Tuning a minibinder against an Acetobacter glycoside hydrolase domain

The target is a TtsA-like glycoside hydrolase family 108 domain-containing protein from Acetobacter.

Target sequence: MAAEGGYQCIRSDDGNWSGGRVGRGNLAGTKYGISAALMAFVMGSVSAVTPAIMRRITMGQARDIATQRFWQEMRCGDLPAGVDVMLFDFGFNSTPERAVKHLQTVTGVRSVDGVVGPNTLFAIENAALHCIAPFLSRDYAEQFQTWLGVSPDAHIGPLTLRAAAEQQAHDVMLVYALASQQEAAYRSFKKFSVFGEGWLNRLEARVACAHQLIAAQSATAVT

Starting binder: MTREELIELREILSKAKKKLFKEYIDSLASKNSNPKESERLYEELQEVDDAFYDVLDILDKMDKQ

Co-folded model of the target and the binder:
């Protein structure tokens, strides 16, 4: 069923049952690729999902529901501001699994399995600047240093680390480390020669958005 | 170790990491810095890092059971 697919309600299809398996919950159907089980999750109620509810799903609502699913799959609501946008936008554009693996890599966790668990979340809040620093590419290291107001020599040494600690730049450094991973991934894709300029432009916008979110959160936390 | 004891150890190691990082950075900023002391501090920091990530990995495996 494509994103523009219509309604179907085949009894033997697990996805058409609001409980997620044949015989569990209501036989409510699937609309535009939104399963009854997914709709039950969105509504917070297995019993509330009916054929009438599913038939009324618009194409715009289906797109919003799918977007929210990617957000929840990567647990973006549990991520720091800025980091959430970096994962969400890349994961939507590529895959959630790849986005989460980048995060696990740059925070140093042993299990790089593409699933955000409690231990991944704890590592994000507690990853030390010196553990993140090796993951910044040359260009992003220079951008980070420029933002900090230190010499942009692309070597994240003690002076850069001190400035980062003094400015509480943990989340900003994570954003640049993730951007470095995402750029490398884009450049590795077979279709980079065709779409690469667009992907890199989107990445630049993503980083700018992440910066704005971190700055807004920092101002709120001070007050 | 129980899950609760591992969580306590995780908190202790997290605080130790932050303290050692600050000591390392401060040791490099000193006008009379001792490079061998700074190197020792960094090595100690790496050991605490390894222990921290090992504890996280153990907890992750326990949570998967």
């Amino acid at each position: 069923m494509a994103a523009e697919g219509g309604y179907q309600c085949i009894r033997s299809d697990d996805g058409n049952w609001s409980g997620g398996r044949v015989g569990r919950g209501n036989l409510a159907g699937t609309k535009y690729g939104i399963s009854a089980a997914l709709m039950a999750f969105v509504m917070g109620s297995v019993s509330a999902v009916t054929p009438a509810i599913m038939r009324r799903i618009t194409m715009g609502q289906a797109r919003d529901i799918a977007t929210q699913r990617f957000w929840q799959e990567m647990r973006c609501g549990d991520l720091p501001a800025g980091v959430d946008v970096m994962l969400f936008d890349f994961g939507f554009n590529s895959t959630p699994e790849r986005a989460v693996k980048h995060l696990q890599t740059v925070t140093g966790v042993r299990s790089v399995d593409g699933v955000v668990g409690p231990n991944t979340l704890f590592a994000i809040e507690n990853a030390a600047l010196h553990c993140i620093a090796p993951f910044l590419s040359r260009d992003y290291a220079e951008q980070f240093q420029t933002w900090l107001g230190v010499s942009p020599d692309a070597h994240i040494g003690p002076l850069t680390l001190r400035a980062a600690a003094e400015q509480q730049a943990h989340d900003v450094m994570l954003v640049y480390a993730l951007a470095s991973q995402q750029e490398a991934a884009y450049r590795s894709f077979k279709k980079f020669s065709v779409f690469g300029e667009g992907w890199l432009n989107r990445l630049e916008a993503r980083v700018a958005c992440a910066h704005q979110l971190i700055a807004a959160q920092s101002a709120t936390a001070v007050t | 170790m129980t899950r609760e004891e591992l969580i306590e150890l995780r908190e202790i190691l997290s605080k130790a990491k932050k303290k050692l990082f600050k000591e390392y950075i401060d040791s490099l900023a000193s006008k009379n810095s001792n490079p061998k002391e700074s190197e020792r501090l960094y090595e100690e920091l790496q050991e605490v890092d390894d222990a921290f990530y090992d504890v996280l990995d153990i907890l992750d495996k326990m949570d998967k059971q």

All structures and changes in binding described here are computed estimates, and none has been tested by experiment.

What happens when the binder takes the replacements K17Q, Y53K and D57Y? Its Lys17 grazes target Asn126 and Ala128, its Tyr53 lies along target residues Thr107 to Arg110 and hydrogen-bonds to the Thr107 backbone, and its Asp57 touches target Arg110.

Predicted binding is stronger, and this mutant becomes the running best. Gln17 rests against target Ala128 and His130, Lys53 against target Gly108 and Arg110, and Tyr57 against target Arg110 and Ser111. Binder Arg10 and Lys64 gain hydrogen bonds to the target's Asn119 and Val115 backbone, respectively. Closer packing at 17 and 57 may help, but no replacement can take the credit alone.

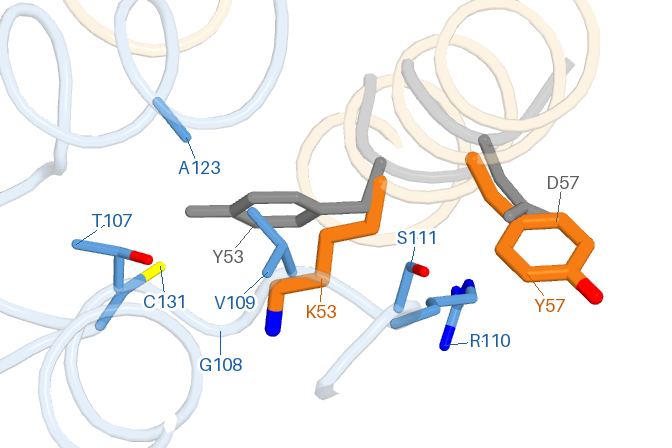
Y53K and D57Y beside target Thr107 to Ser111, with old side chains gray, new ones orange and target residues blue. The close-ups each come from a single predicted structure, whose polar contacts are dashed; the description keeps to bonds found in a majority of the models.

How do R10M, A29D, K53L and K64F fare together? Binder Arg10 touches target Asn119 and Phe122, Ala29 meets target Arg162, Lys53 lies on the target's Arg110 loop, and Lys64 forms a salt bridge with target Asp113.

Predicted binding is far weaker. No reliable bound arrangement emerges, so the new contacts are unknown. Methionine and phenylalanine cannot supply the polar bonds of the residues they replace, which may contribute.

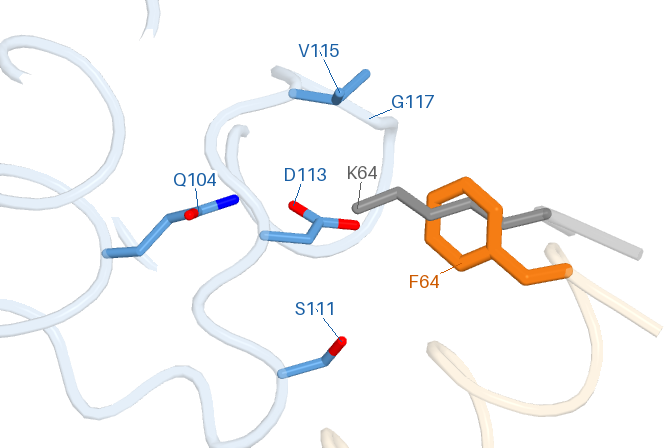
K64F near target Asp113 and Val115.

What about R10M, F21Y, L56Y and K64Y? Besides Arg10 and Lys64, these replace binder Phe21, which sits against target Leu129, His130 and Leu161, and Leu56, which touches target Asn119.

This mutant is expected to bind much more weakly, and its placement is uncertain. A hydroxyl in the largely nonpolar surroundings of position 21 could be costly, though the other replacements are suspects too.

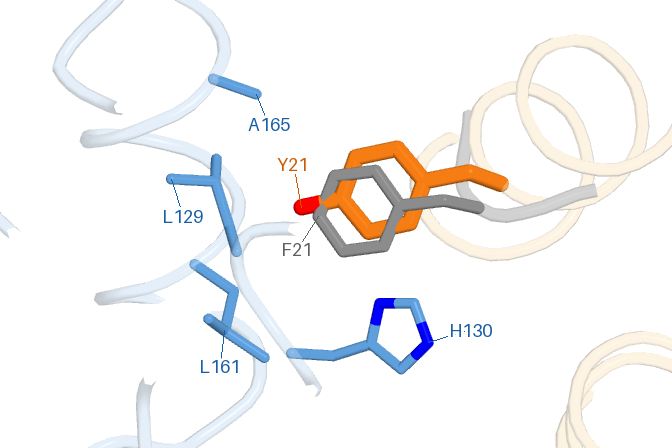
F21Y, laid onto the earlier pose, among target Leu129, His130, Leu161 and Ala165.

What follows from R10I, D54I and D63H? Binder Arg10 and Asp63 both hydrogen-bond to target Asn119, while Asp54 pairs with target Arg110.

Computed binding weakens greatly, with no trustworthy structure of the complex. Isoleucine can form neither the hydrogen bond at 10 nor the salt bridge at 54, a plausible part of the loss.

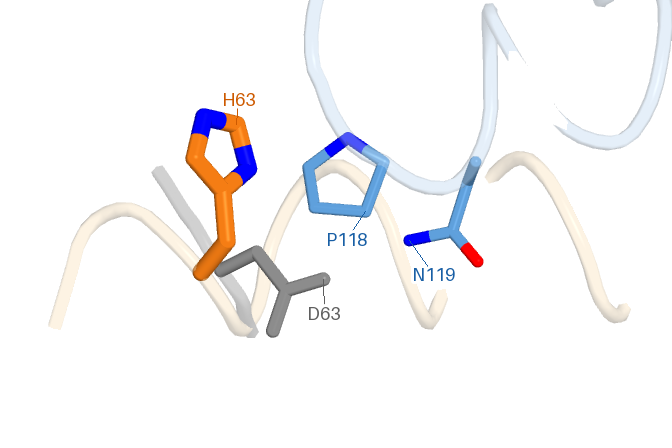
D63H, laid onto the earlier pose, beside target Pro118 and Asn119.

What does L28V do alone? Binder Leu28 rests on target Pro158.

It strengthens predicted binding and joins the running best. Val28 touches the same proline, so the contacts do not explain the gain.

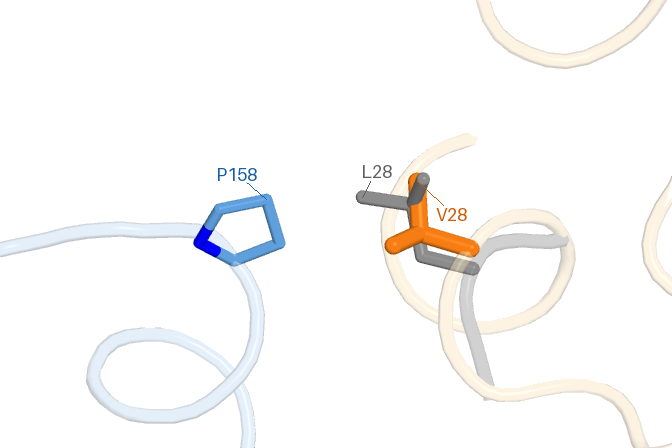
L28V beside target Pro158.

How does the binder respond to R10L, D50E and Y57N? Its Arg10 engages target Asn119 and Phe122, Asp50 bonds to target Arg110 through both charge and backbone, and Tyr57 covers target Arg110 and Ser111.

Predicted binding is much weaker. Glu50 preserves the bonds to the arginine. Leu10 keeps target Phe122 but loses the hydrogen bond, Asn57 no longer reaches target Ser111, and binder Glu11 and Ser14 come away from target Phe122. Thinner packing at both sites may be responsible.

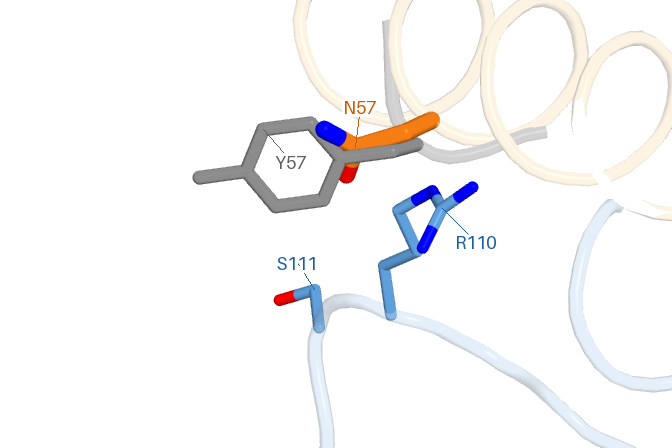
Y57N beside target Arg110 and Ser111.

What is the effect of E11D, which shortens a binder side chain lying against target Phe122?

Predicted binding is essentially unchanged, and Glu11 stays. Asp11 only brushes the ring, and the hydrogen bonds from binder Arg10 to target Asn119 and from binder Lys64 to target Val115 disappear. These contacts seem dispensable here.

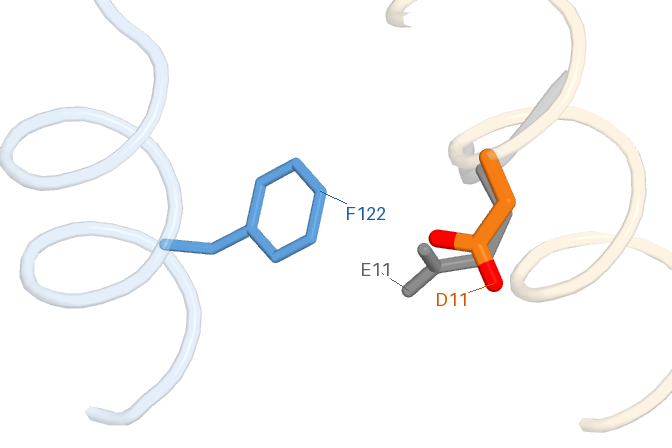
E11D beside target Phe122.

And V28F, where binder Val28 touches target Pro158?

Modelled binding stays about level, so the running best keeps valine. Phe28 also meets the proline, while binder Asp26 gains a salt bridge to target Arg162 and binder Ile25 loses its contact with the proline. Since valine beats leucine yet matches phenylalanine, size alone does not seem to govern this position.

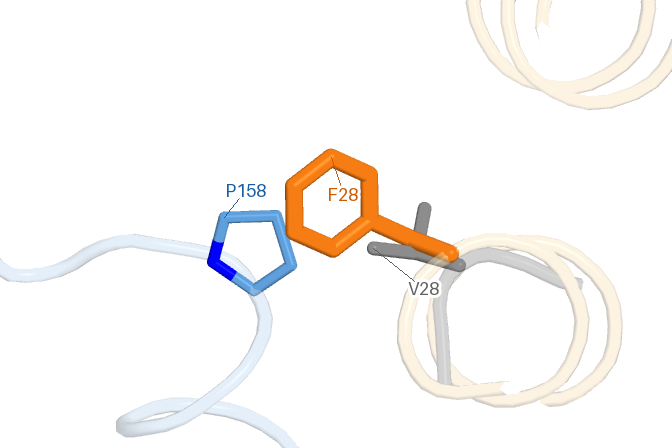
V28F beside target Pro158.

What comes of R10V, F52I, D54E and K64H? Binder Arg10 and Phe52 both touch target Phe122, while Asp54 and Lys64 pair with target Arg110 and Asp113, respectively.

Predicted binding falls steeply, and the binder cannot be placed with confidence. Smaller side chains around target Phe122 and the loss of lysine's dependable charge are possible causes.

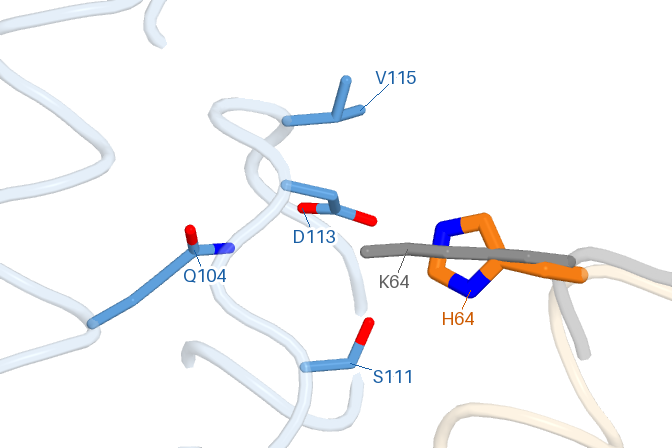
K64H near target Ser111, Asp113 and Val115.

How does K53H compare with the running best? Binder Lys53 lies along target Gly108 and Arg110.

Its predicted binding is far weaker. His53 touches the same residues, but binder Asp50 loses its backbone hydrogen bond with target Arg110, and binder Arg10 and Lys18 lose contacts farther away. A rigid ring may fit this loop less well than a flexible chain, though the contacts leave the size of the loss unexplained.

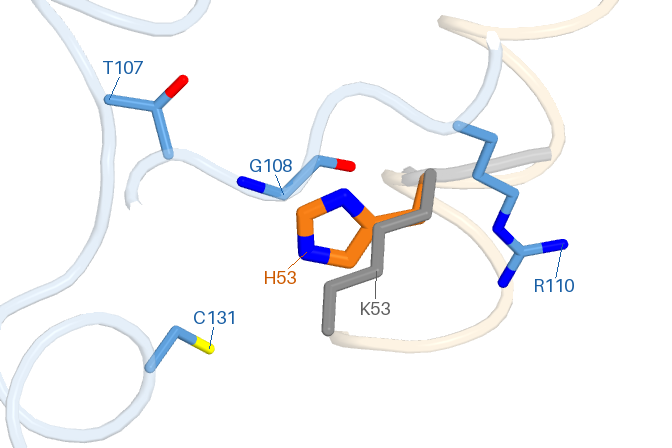
K53H near target Thr107, Gly108 and Arg110.

What if D49E, K53Q, L56M and D60L are combined? Binder Asp49 and Asp60 hydrogen-bond to target His130 and Ser111, respectively, Lys53 lines the target's Arg110 loop, and Leu56 touches target Asn119.

The result is much weaker computed binding and no dependable pose. D60L removes a negative charge near target Asp113, but any benefit may be outweighed by disturbed hydrogen bonds or the loss of binder Lys53.

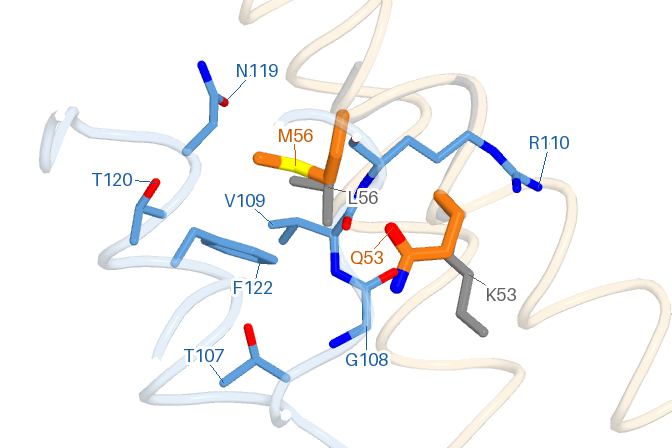
K53Q and L56M, laid onto the earlier pose, near target Gly108, Arg110, Asn119 and Phe122.

What does Q17H change? Binder Gln17 sits against target Ala128 and His130.

Predicted binding weakens sharply. His17 retains only the alanine contact, and binder Asp49 also loses its packing against target His130. The ring probably fits beside that histidine less comfortably than glutamine does.

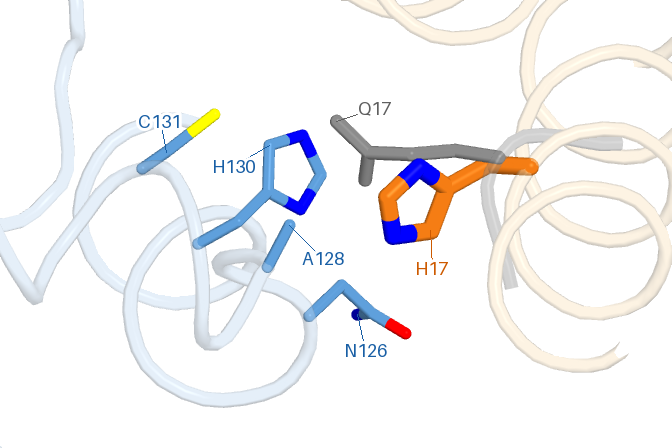
Q17H near target Asn126, Ala128 and His130.

Where do S14R, F21H, F52I and L56Y lead? Binder Ser14 and Phe52 touch target Phe122, Phe21 meets target Leu129, His130 and Leu161, and Leu56 meets target Asn119.

They lead to far weaker predicted binding, without a credible complex to inspect. Added bulk at 14 and 56 could crowd the interface, and removing both phenylalanines could cost nonpolar packing.

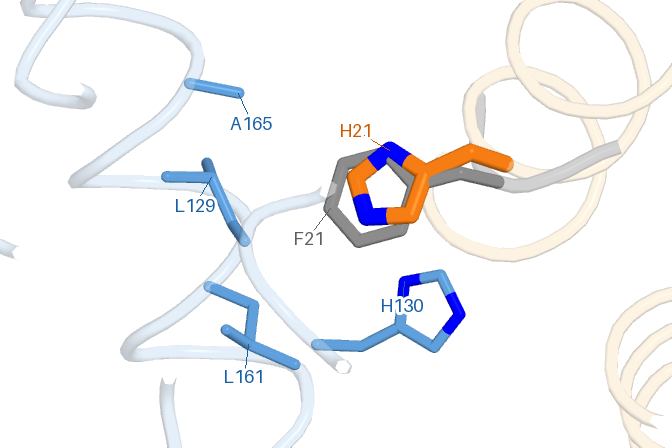
F21H, laid onto the earlier pose, among target Leu129, His130 and Leu161.

What happens with K53D, which reverses the charge of the binder lysine lying on target Gly108 and Arg110?

Binding is predicted to be much weaker. Asp53 hardly reaches either residue, and binder Asp50 loses both its salt bridge and its backbone hydrogen bond with target Arg110. An acid beside an arginine looks attractive, but reach and fit appear to matter more here.

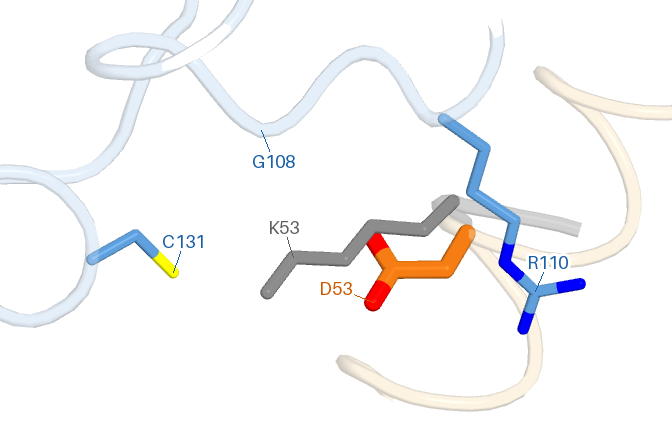
K53D near target Gly108, Arg110 and Cys131.

How do V28A, Y57L, L59H and D63L fare? Binder Val28 touches target Pro158, Tyr57 covers target Arg110 and Ser111, and Leu59 and Asp63 meet target Asn119, the aspartate through a hydrogen bond.

Predicted binding is stronger, and all four enter the running best. Ala28 and Leu57 keep their predecessors' partners. His59 hydrogen-bonds to target Asn119, and Leu63 rests on target Pro118. Binder Asp60 now also bonds to target Asn119 and no longer sits close to the like-charged target Asp113. Matching polar groups to the asparagine and a nonpolar one to the proline may explain the gain, though no replacement is isolated.

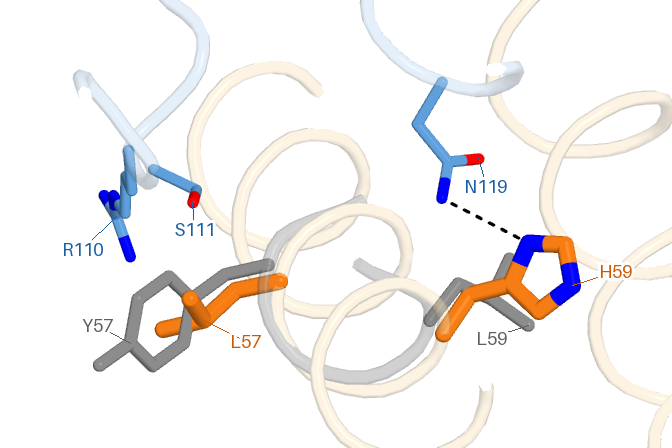
Y57L and L59H near target Arg110, Ser111 and Asn119.

What results from Q17V, I25Y and L56R? Binder Gln17 touches target Ala128, Ile25 sits among target Pro158, Leu161 and Arg162, and Leu56 lies against target Asn119.

Modelled binding is far weaker, with no reliable placement, so the running best stands. Tyrosine and arginine may be too large for these sites, and valine lacks glutamine's reach.

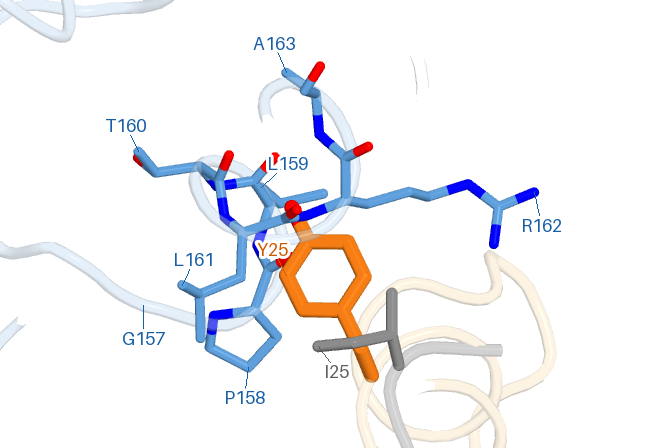
I25Y, laid onto the earlier pose, near target Pro158, Leu161 and Arg162.

The best design overall carries K17Q, L28A, Y53K, D57L, L59H and D63L, and its predicted binding is far stronger than that of the start, with a confidently modelled interface.

Final binder: MTREELIELREILSKAQKKLFKEYIDSAASKNSNPKESERLYEELQEVDDAFKDVLLIHDKMLKQ

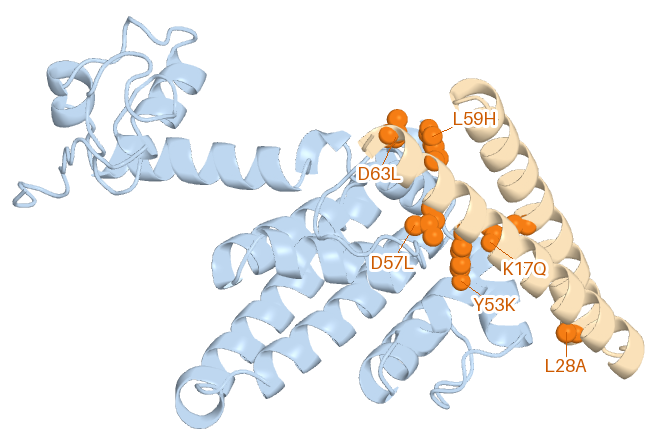
The final complex, with the target pale blue, the binder pale orange and side chains that differ from the start as orange spheres.

At the target's Arg110 loop, the predictions favor a long, flexible lysine at binder position 53, flanked by acids at 50 and 54. Beside target Ala128, they favor glutamine at 17. Single replacements argue against histidine or aspartate at 53 and histidine at 17. Position 28 accepts nonpolar side chains of several sizes against target Pro158, although leucine trails valine, and position 11 accepts either acid.

The remaining preferences rest on combined replacements and are less certain. The predictions favor binder Arg10 and Phe52 around target Phe122, nonpolar Phe21 and Ile25 by target Leu161, Asp49 at target His130, and Lys64 opposite target Asp113. Around target Asn119 they favor binder Leu56 with hydrogen-bonding groups at 59 and 60, and nearby, leucines at 57 and 63. They disfavor mutants that give up binder Arg10, make position 21 more polar or add bulk at 56.